The surface that this binder covers is a largely hydrophobic patch, formed where a helix lies beside several strands and bordered by loops and a few charged side chains. It belongs to a DUF3846 domain-containing protein from an unclassified Arthrobacter.

Target sequence: MNTTYNALVVPARLTQPVRIEAVNTDMSALQKVLAGNVGSITGADWHVYLNDEGNRMPPNVRAEVLIREAGVDIEDCVHGAAVFLGLEGMFRNRTFRAI

The binder is a 65-residue minibinder that meets the patch mainly through its second and third helices.

Starting sequence: SEEEEEIKKEFKKNGFNKGFAEVIIEMLTGPKEDRKIALDILKDIFLKKNPKYKKIFKMLDKFVQ

Folding the sequences together gives this model.
Amino acid sequence: MNTTYNALVVPARLTQPVRIEAVNTDMSALQKVLAGNVGSITGADWHVYLNDEGNRMPPNVRAEVLIREAGVDIEDCVHGAAVFLGLEGMFRNRTFRAI
Amino acid sequence: SEEEEEIKKEFKKNGFNKGFAEVIIEMLTGPKEDRKIALDILKDIFLKKNPKYKKIFKMLDKFVQ
């Protein structure tokens, strides 16, 4: 099922603007958007999807700032593009299991 | 712009990271239809976590209307 959510996409390269895109959150679609294995960080009402192969991608200063300001204590730099979803992006057109 | 500088002053006054302010401003200069969507996502990330963001997001609401 191709279900898309509005996401805040933060590219690693500063020459590419932060933007809103409709993003398919199926794993295979995320792997294509992130150009590799998918990792995630989950807050109370949000997710961010990241490239899990970190050091082979450019650093992402903008995404790192957002993640740290959100209160997540990450040990290393963020690398590659970051795809942020809010609450409505998590539940729209999908069933989620409560954690 | 005058609006961007006002936002930067408020971020600096509250001790927020310069990079955080720059990401917010970048979003406010993008397509108008995307600004509200982006702001709603940012509110989910920040506003519900900590009331210190309340004034900033109230200012941003004015600029994306």
């Amino acid at each position: 099922m191709n279900t898309t959510y509005n996401a805040l996409v933060v590219p690693a390269r500063l020459t590419q603007p932060v933007r809103i895109e409709a993003v398919n959150t199926d794993m295979s679609a995320l792997q294509k958007v992130l150009a590799g294995n998918v990792g995630s960080i989950t807050g109370a009402d949000w997710h961010v999807y990241l490239n899990d192969e970190g050091n082979r991608m450019p650093p992402n200063v903008r995404a790192e700032v957002l993640i740290r300001e959100a209160g997540v204590d990450i040990e290393d730099c963020v690398h590659g593009a970051a795809v942020f979803l809010g609450l409505e992006g998590m539940f729209r057109n999908r069933t989620f299991r409560a954690i | 712009s005058e609006e961007e500088e006002e936002i930067k002053k408020e971020f600096k006054k509250n001790g927020f990271n310069k990079g955080f302010a720059e990401v917010i401003i970048e979003m406010l200069t993008g397509p108008k239809e995307d600004r509200k969507i982006a702001l709603d996502i940012l509110k989910d990330i920040f506003l519900k976590k900590n009331p210190k963001y309340k004034k900033i997001f109230k200012m941003l609401d004015k600029f994306v209307q």

All structures here are modeled, and the effects on binding are estimates that have not been tested by experiment. Each design mutates the working design, the best binder so far, and is compared with it.

## Design 1: positions 41 and 48

Once isoleucine 41 to glutamate and lysine 48 to arginine are introduced, the predicted interaction weakens drastically. From helix 3, Ile41 rests on the target's Ala7 and Leu8, while Lys48 forms a salt bridge with its Asp45. The variant cannot be placed reliably. Arginine keeps the positive charge, so burying glutamate against nonpolar residues is the likelier cause, though the two mutations are not separated.

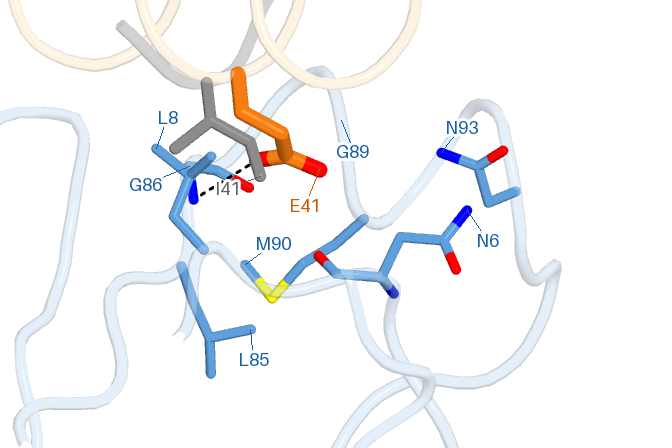
Isoleucine 41 (gray) to glutamate (orange), with target residues including Asn6, Leu8 and Leu85 in blue. In every panel, a dashed line is a polar contact in that particular model; only those that persist from model to model count as bonds in the text.

## Design 2: position 45

Mutating isoleucine 45 to tyrosine brings a large loss of predicted affinity. Ile45, in helix 3, lies against the target's Trp46 and Phe84. With tyrosine, no dependable binding mode emerges, suggesting that a rigid, hydroxyl-tipped ring fits poorly beside these aromatics.

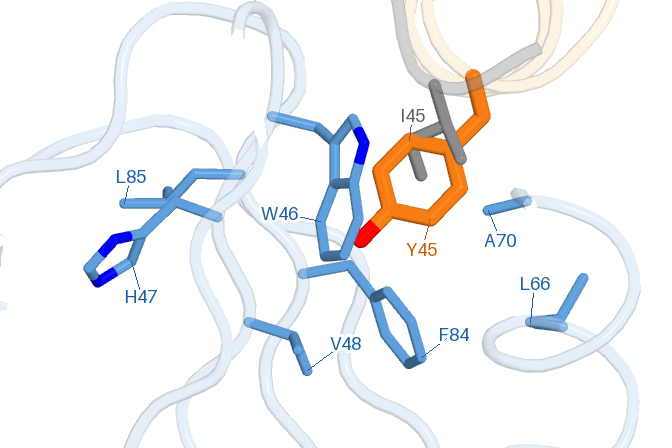
Isoleucine 45 to tyrosine, with target Trp46, Leu66 and Phe84.

## Design 3: position 41

Set against the working design, the isoleucine 41 to methionine variant is predicted to bind less well. Methionine keeps target Ala7 and Leu8 and adds Asn6 and Ile20, but the binder's Leu42 loses Leu8. A longer reach apparently does not replace isoleucine's compact fit.

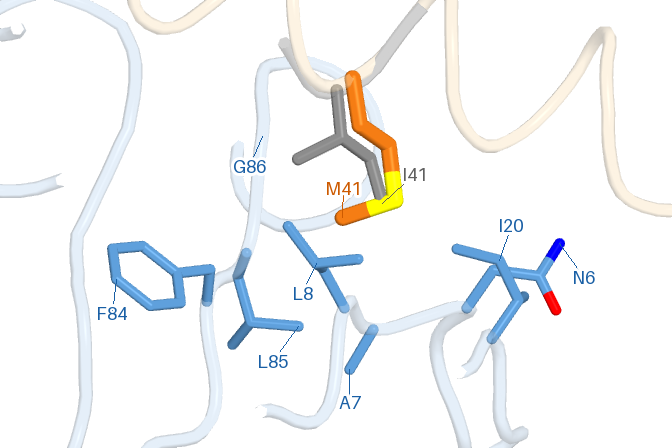
Isoleucine 41 to methionine, with target Asn6, Ala7, Leu8 and Ile20.

## Design 4: position 23

With valine 23 changed to isoleucine, the modeled interaction stays about as strong. This helix 2 position touches the target's Arg62 and Leu66, and the extra methyl group extends the contact to Val65 without evident benefit. The starting sequence remains the working design.

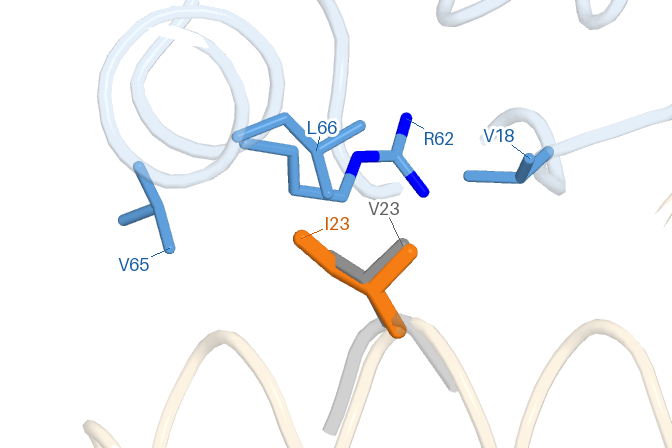
Valine 23 to isoleucine, with target Arg62, Val65 and Leu66.

## Design 5: positions 19 and 45

Combining glycine 19 to glutamate with isoleucine 45 to methionine gives a gain in predicted affinity. Met45 retains target Trp46 and Phe84 and also reaches Leu66, perhaps because a flexible chain adapts where tyrosine cannot. Position 19 only grazes target Val65 before and after, although replacing glycine may steady helix 2. Elsewhere, binder Val23 gains target Val65 and binder Leu42 leaves target Leu8. Neither mutation can be credited alone, and both are carried forward.

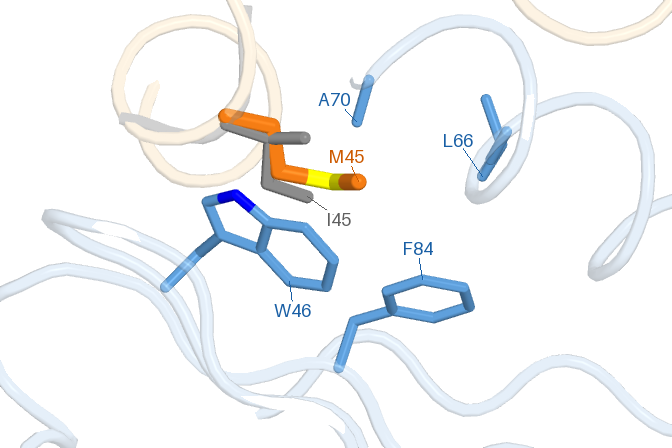
Isoleucine 45 to methionine, with target Trp46, Leu66 and Phe84.

## Design 6: position 16

Compared with the new working design, the phenylalanine 16 to tyrosine variant has inferior predicted binding. Phe16, in a loop, just brushes target Glu69, and tyrosine finds no stable partner. Binder Glu19 gains target Val65, but binder Phe20 and Val23 lose it, and binder Glu26 stops packing against target Arg62. The added hydroxyl may act indirectly by shifting helix 2.

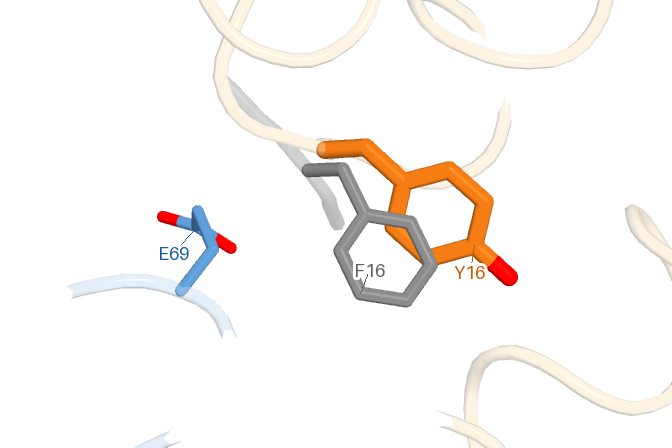
Phenylalanine 16 to tyrosine, with target Glu69.

## Design 7: position 27

Once methionine 27 to alanine is introduced, the predicted interaction strengthens. Met27 extends from helix 2 to the target's Leu8, Val10, Val18 and Leu66, whereas alanine touches only Leu8. Binder Glu26 now lies against target Val18 and hydrogen bonds to its backbone, although some contacts with target Arg62, Val65 and Glu69 lapse. A small side chain plausibly lets helix 2 settle toward the Val18 loop. Ala27 is kept.

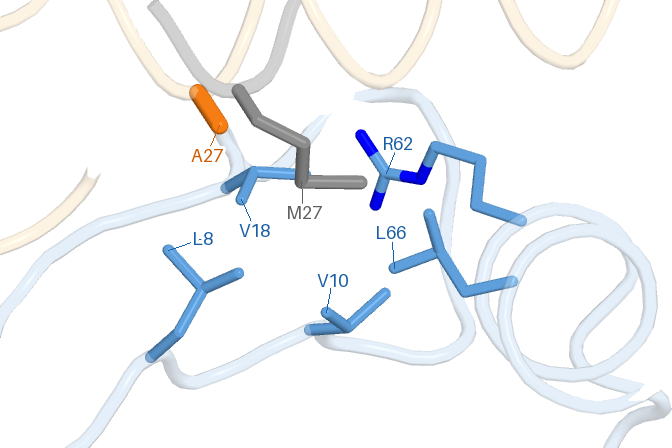
Methionine 27 to alanine, with target Leu8, Val10, Val18 and Leu66.

## Design 8: position 44

Mutating aspartate 44 to glutamate leaves predicted affinity about level. Either acid, projecting from helix 3, touches the target's Asp45, Gly86 and Leu87 and hydrogen bonds to the Leu87 backbone. The extra length appears to add nothing, and Asp44 stays.

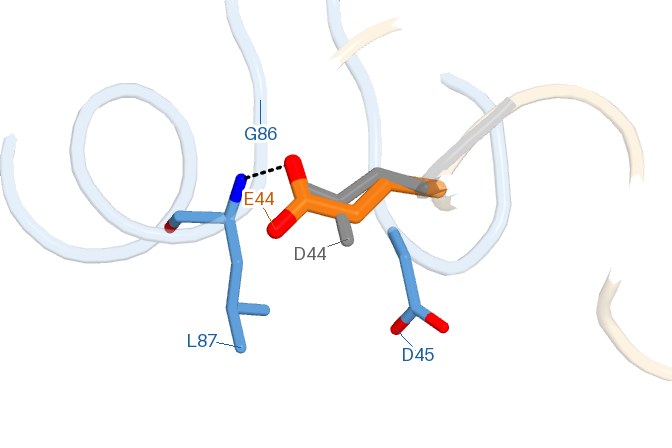
Aspartate 44 to glutamate, with target Asp45, Gly86 and Leu87.

## Design 9: position 41

Against the working design, the isoleucine 41 to tyrosine variant falls short in modeled binding. The ring adds target Asn6, Ile20, Leu85 and Gly86, with a hydrogen bond to the Asn6 backbone. However, binder Asp44 loses target Gly86 and its bond to Leu87, and helix 2 contacts rearrange. The bulky residue seems to gain contacts by displacing its neighbors.

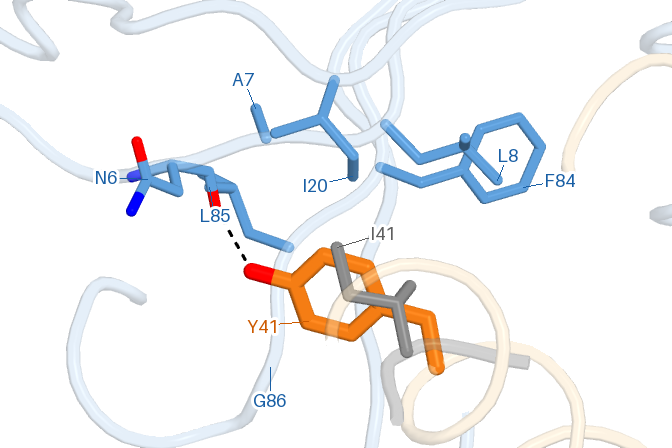
Isoleucine 41 to tyrosine, with target Asn6, Leu8, Ile20 and Gly86.

## Design 10: position 46

When phenylalanine 46 is changed to tyrosine, the predicted interaction persists essentially unaltered. Both rings reach from helix 3 to the target's Leu66, Glu69 and Ala70. The hydroxyl adds a hydrogen bond to the Leu66 backbone, which may only repay the cost of shedding water. Phe46 stays.

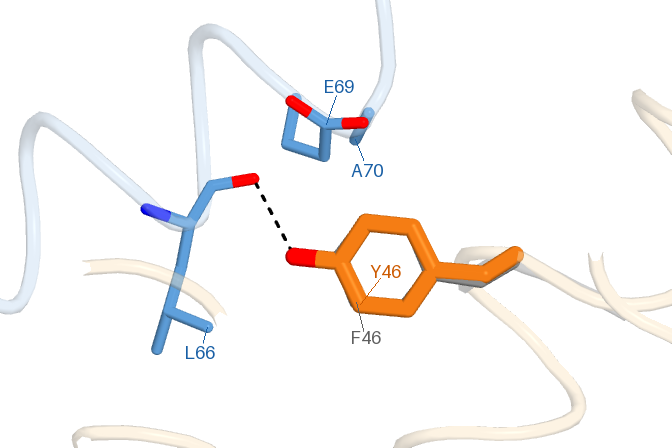
Phenylalanine 46 to tyrosine, with target Leu66, Glu69 and Ala70.

## Design 11: position 23

The valine 23 to threonine mutation yields roughly equal predicted affinity. Threonine shares valine's branched shape and keeps target Arg62 and Leu66, so shape may matter more here than strict hydrophobicity. Val23 is retained.

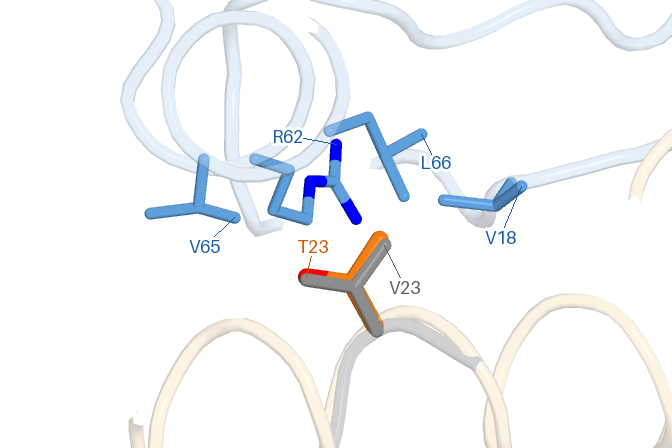
Valine 23 to threonine, with target Arg62 and Leu66.

## Design 12: positions 37 and 49

Set against the working design, a variant with isoleucine 37 to histidine and lysine 49 to leucine is predicted to bind better. Both helix 3 positions keep their target partners: Asn6 and Ile20 for residue 37, Ala70 for residue 49. The contacts therefore do not explain the gain, though leucine may suit a nonpolar alanine better than lysine does. Both mutations are carried forward.

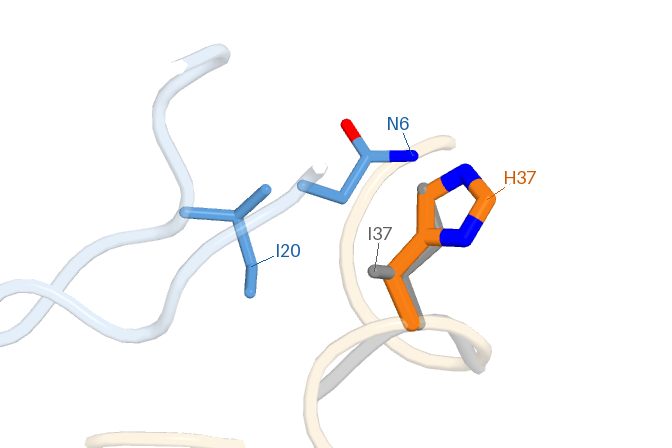
Isoleucine 37 to histidine, with target Asn6 and Ile20.

## Design 13: positions 20 and 46

Once phenylalanine 20 to tyrosine and phenylalanine 46 to tryptophan are introduced, the modeled interaction weakens sharply. Residue 20, in helix 2, still covers target Val65, Leu66 and Glu69, while Trp46 keeps its partners and adds a hydrogen bond to the Glu69 backbone. No lost contact accounts for the result. Two enlarged rings may crowd the same stretch of target helix.

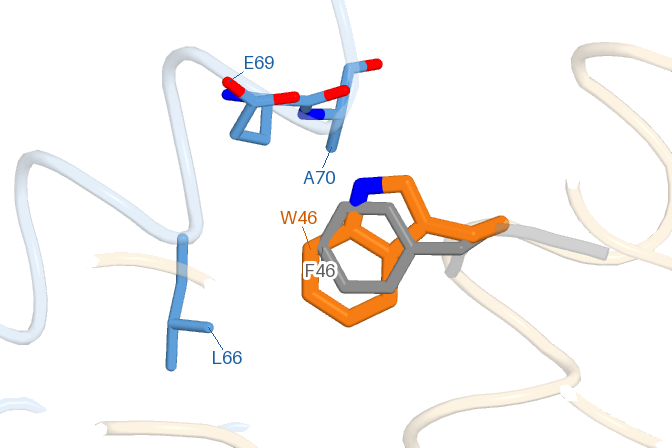
Phenylalanine 46 to tryptophan, with target Leu66, Glu69 and Ala70.

## Design 14: positions 38 and 46

Pairing alanine 38 to proline with phenylalanine 46 to tyrosine causes a large loss of predicted affinity. Ala38 normally touches target Ile20, but this variant has no trustworthy placement. Since Tyr46 is tolerated in design 10, suspicion falls on proline, which lacks a backbone amide hydrogen and probably disrupts helix 3.

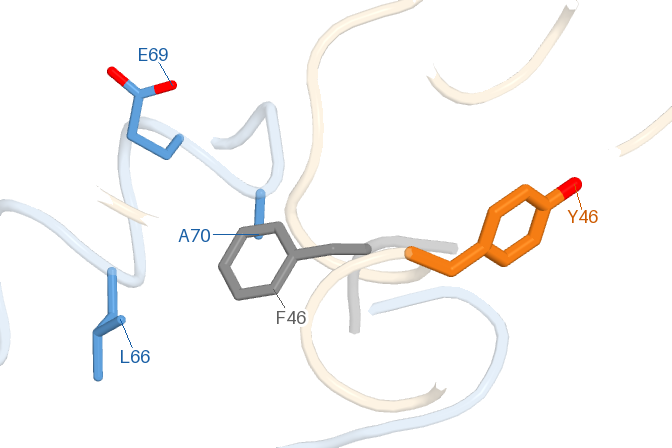
Phenylalanine 46 to tyrosine, laid onto the earlier design's pose, with target Leu66, Glu69 and Ala70.

## Design 15: positions 27 and 44

Compared with the working design, a variant with alanine 27 to leucine and aspartate 44 to lysine has far poorer predicted binding. Leu27 reaches target Val18 and Leu66 as well as Leu8, and binder Glu26 loses its hold on Val18, largely reversing the rearrangement of design 7. Lys44 gives up target Leu87, and binder Ala38 leaves target Ile20. This design alone cannot apportion the loss.

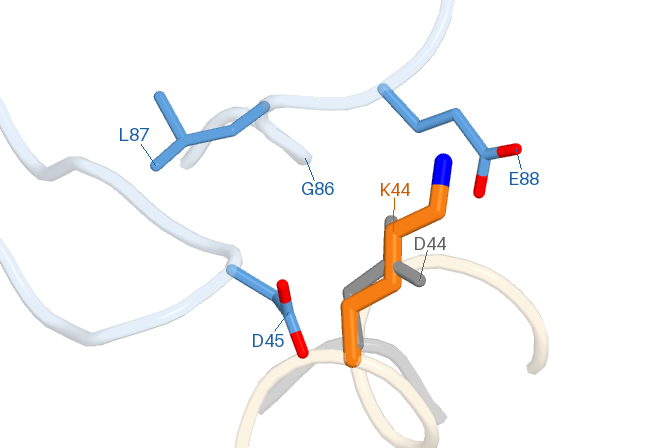
Aspartate 44 to lysine, with target Asp45, Gly86 and Leu87.

## Design 16: positions 26 and 37

With glutamate 26 to serine and histidine 37 to glutamine in place, the predicted interaction weakens. Serine still touches target Val18 but makes neither the hydrogen bond to its backbone nor glutamate's salt bridge with target Arg62. Gln37 keeps its partners and adds a hydrogen bond to target Asn6. Losing the long acidic side chain is the more plausible cause, though it is not isolated.

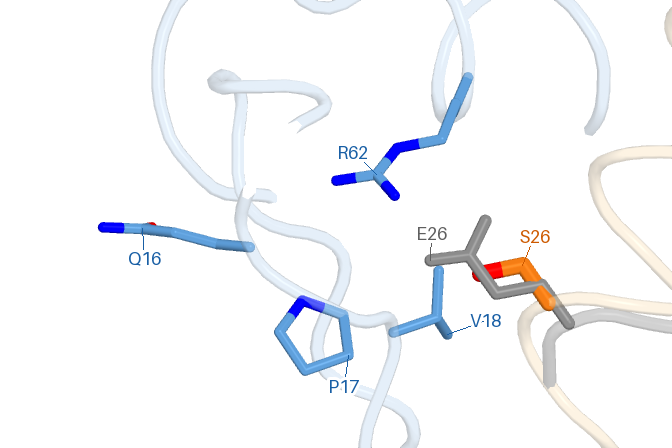
Glutamate 26 to serine, with target Val18 and Arg62.

## Design 17: positions 23 and 37

Valine 23 to isoleucine together with histidine 37 to isoleucine gives near parity in predicted affinity. Ile23 again adds target Val65, and Ile37 keeps target Asn6 and Ile20, while binder Ala27 and Met45 lose target Leu8 and Leu66, respectively. Because Ile23 is neutral in design 4, histidine appears dispensable, hinting that Leu49 supplies the gain in design 12. Neither mutation is adopted.

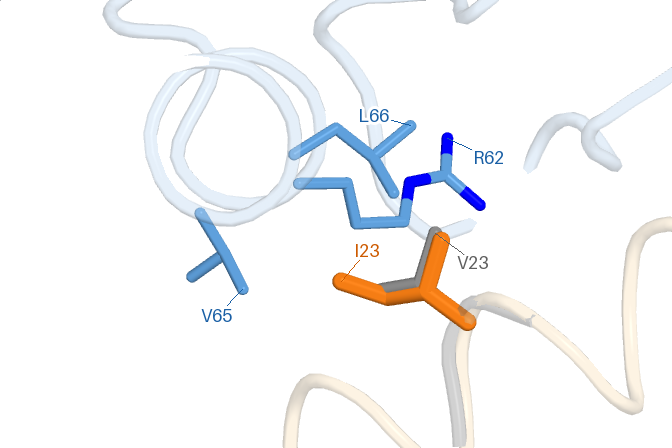
Valine 23 to isoleucine, with target Arg62, Val65 and Leu66.

## Design 18: position 44

Set against the working design, the aspartate 44 to lysine variant is nearly indistinguishable in modeled binding. Lysine keeps target Asp45 and Gly86 but loses Leu87 and its backbone hydrogen bond. That bond thus seems expendable, which points to Leu27 as the main liability in design 15. Asp44 remains.

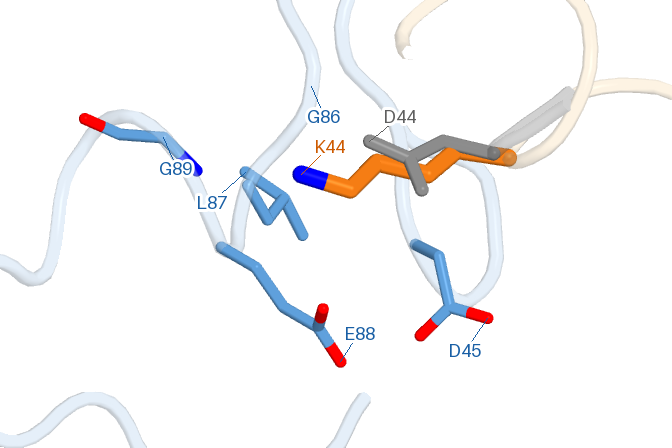
Aspartate 44 to lysine, with target Asp45 and Gly86 through Gly89.

## Design 19: position 41

Once isoleucine 41 to methionine is introduced into the current working design, the predicted interaction weakens. Methionine keeps target Leu8 but trades Ala7 for Phe84 and Leu85. Its contacts differ from those in design 3, yet the outcome repeats, suggesting that this site prefers a compact, branched side chain. Ile41 stays.

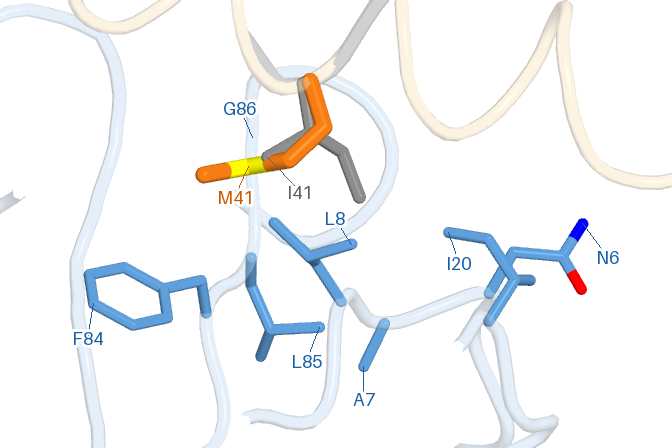
Isoleucine 41 to methionine, with target Ala7, Leu8, Phe84 and Leu85.

## What the target asks of a binder

The best binder overall is design 12, predicted to bind far better than the start, with a confidently modeled interface. It carries glycine 19 to glutamate, methionine 27 to alanine, isoleucine 37 to histidine, isoleucine 45 to methionine and lysine 49 to leucine.

Final sequence: SEEEEEIKKEFKKNGFNKEFAEVIIEALTGPKEDRKHALDILKDMFLKLNPKYKKIFKMLDKFVQ

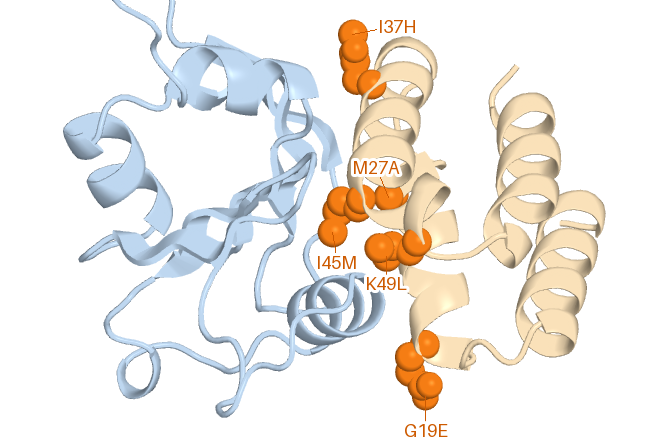
The final complex, with the target pale blue, the binder pale orange and side chains that differ from the start as orange spheres.

The predictions favor a hydrophobic center of well-sized side chains: compact Ile41 on the target's Ala7 and Leu8, flexible Met45 against its Trp46, Leu66 and Phe84, and Phe20, Phe46 and probably Leu49 along its helix. In the binder's helix 2, they favor a small residue at 27 beside a glutamate at 26, which links the target's Val18 backbone and Arg62. Binder positions 23, 37 and 44 are more permissive, accepting branched residues, histidine or isoleucine, and either charge, respectively.

The predictions disfavor longer or bulkier residues at 41, tyrosine at 16 or 45, large side chains at 27, and enlarging the rings at 20 and 46 together. Paired mutations also argue against an acid at 41 and proline within helix 3. On this surface, added contacts often bring no predicted gain, and a side chain is best judged by how the whole binder settles around it.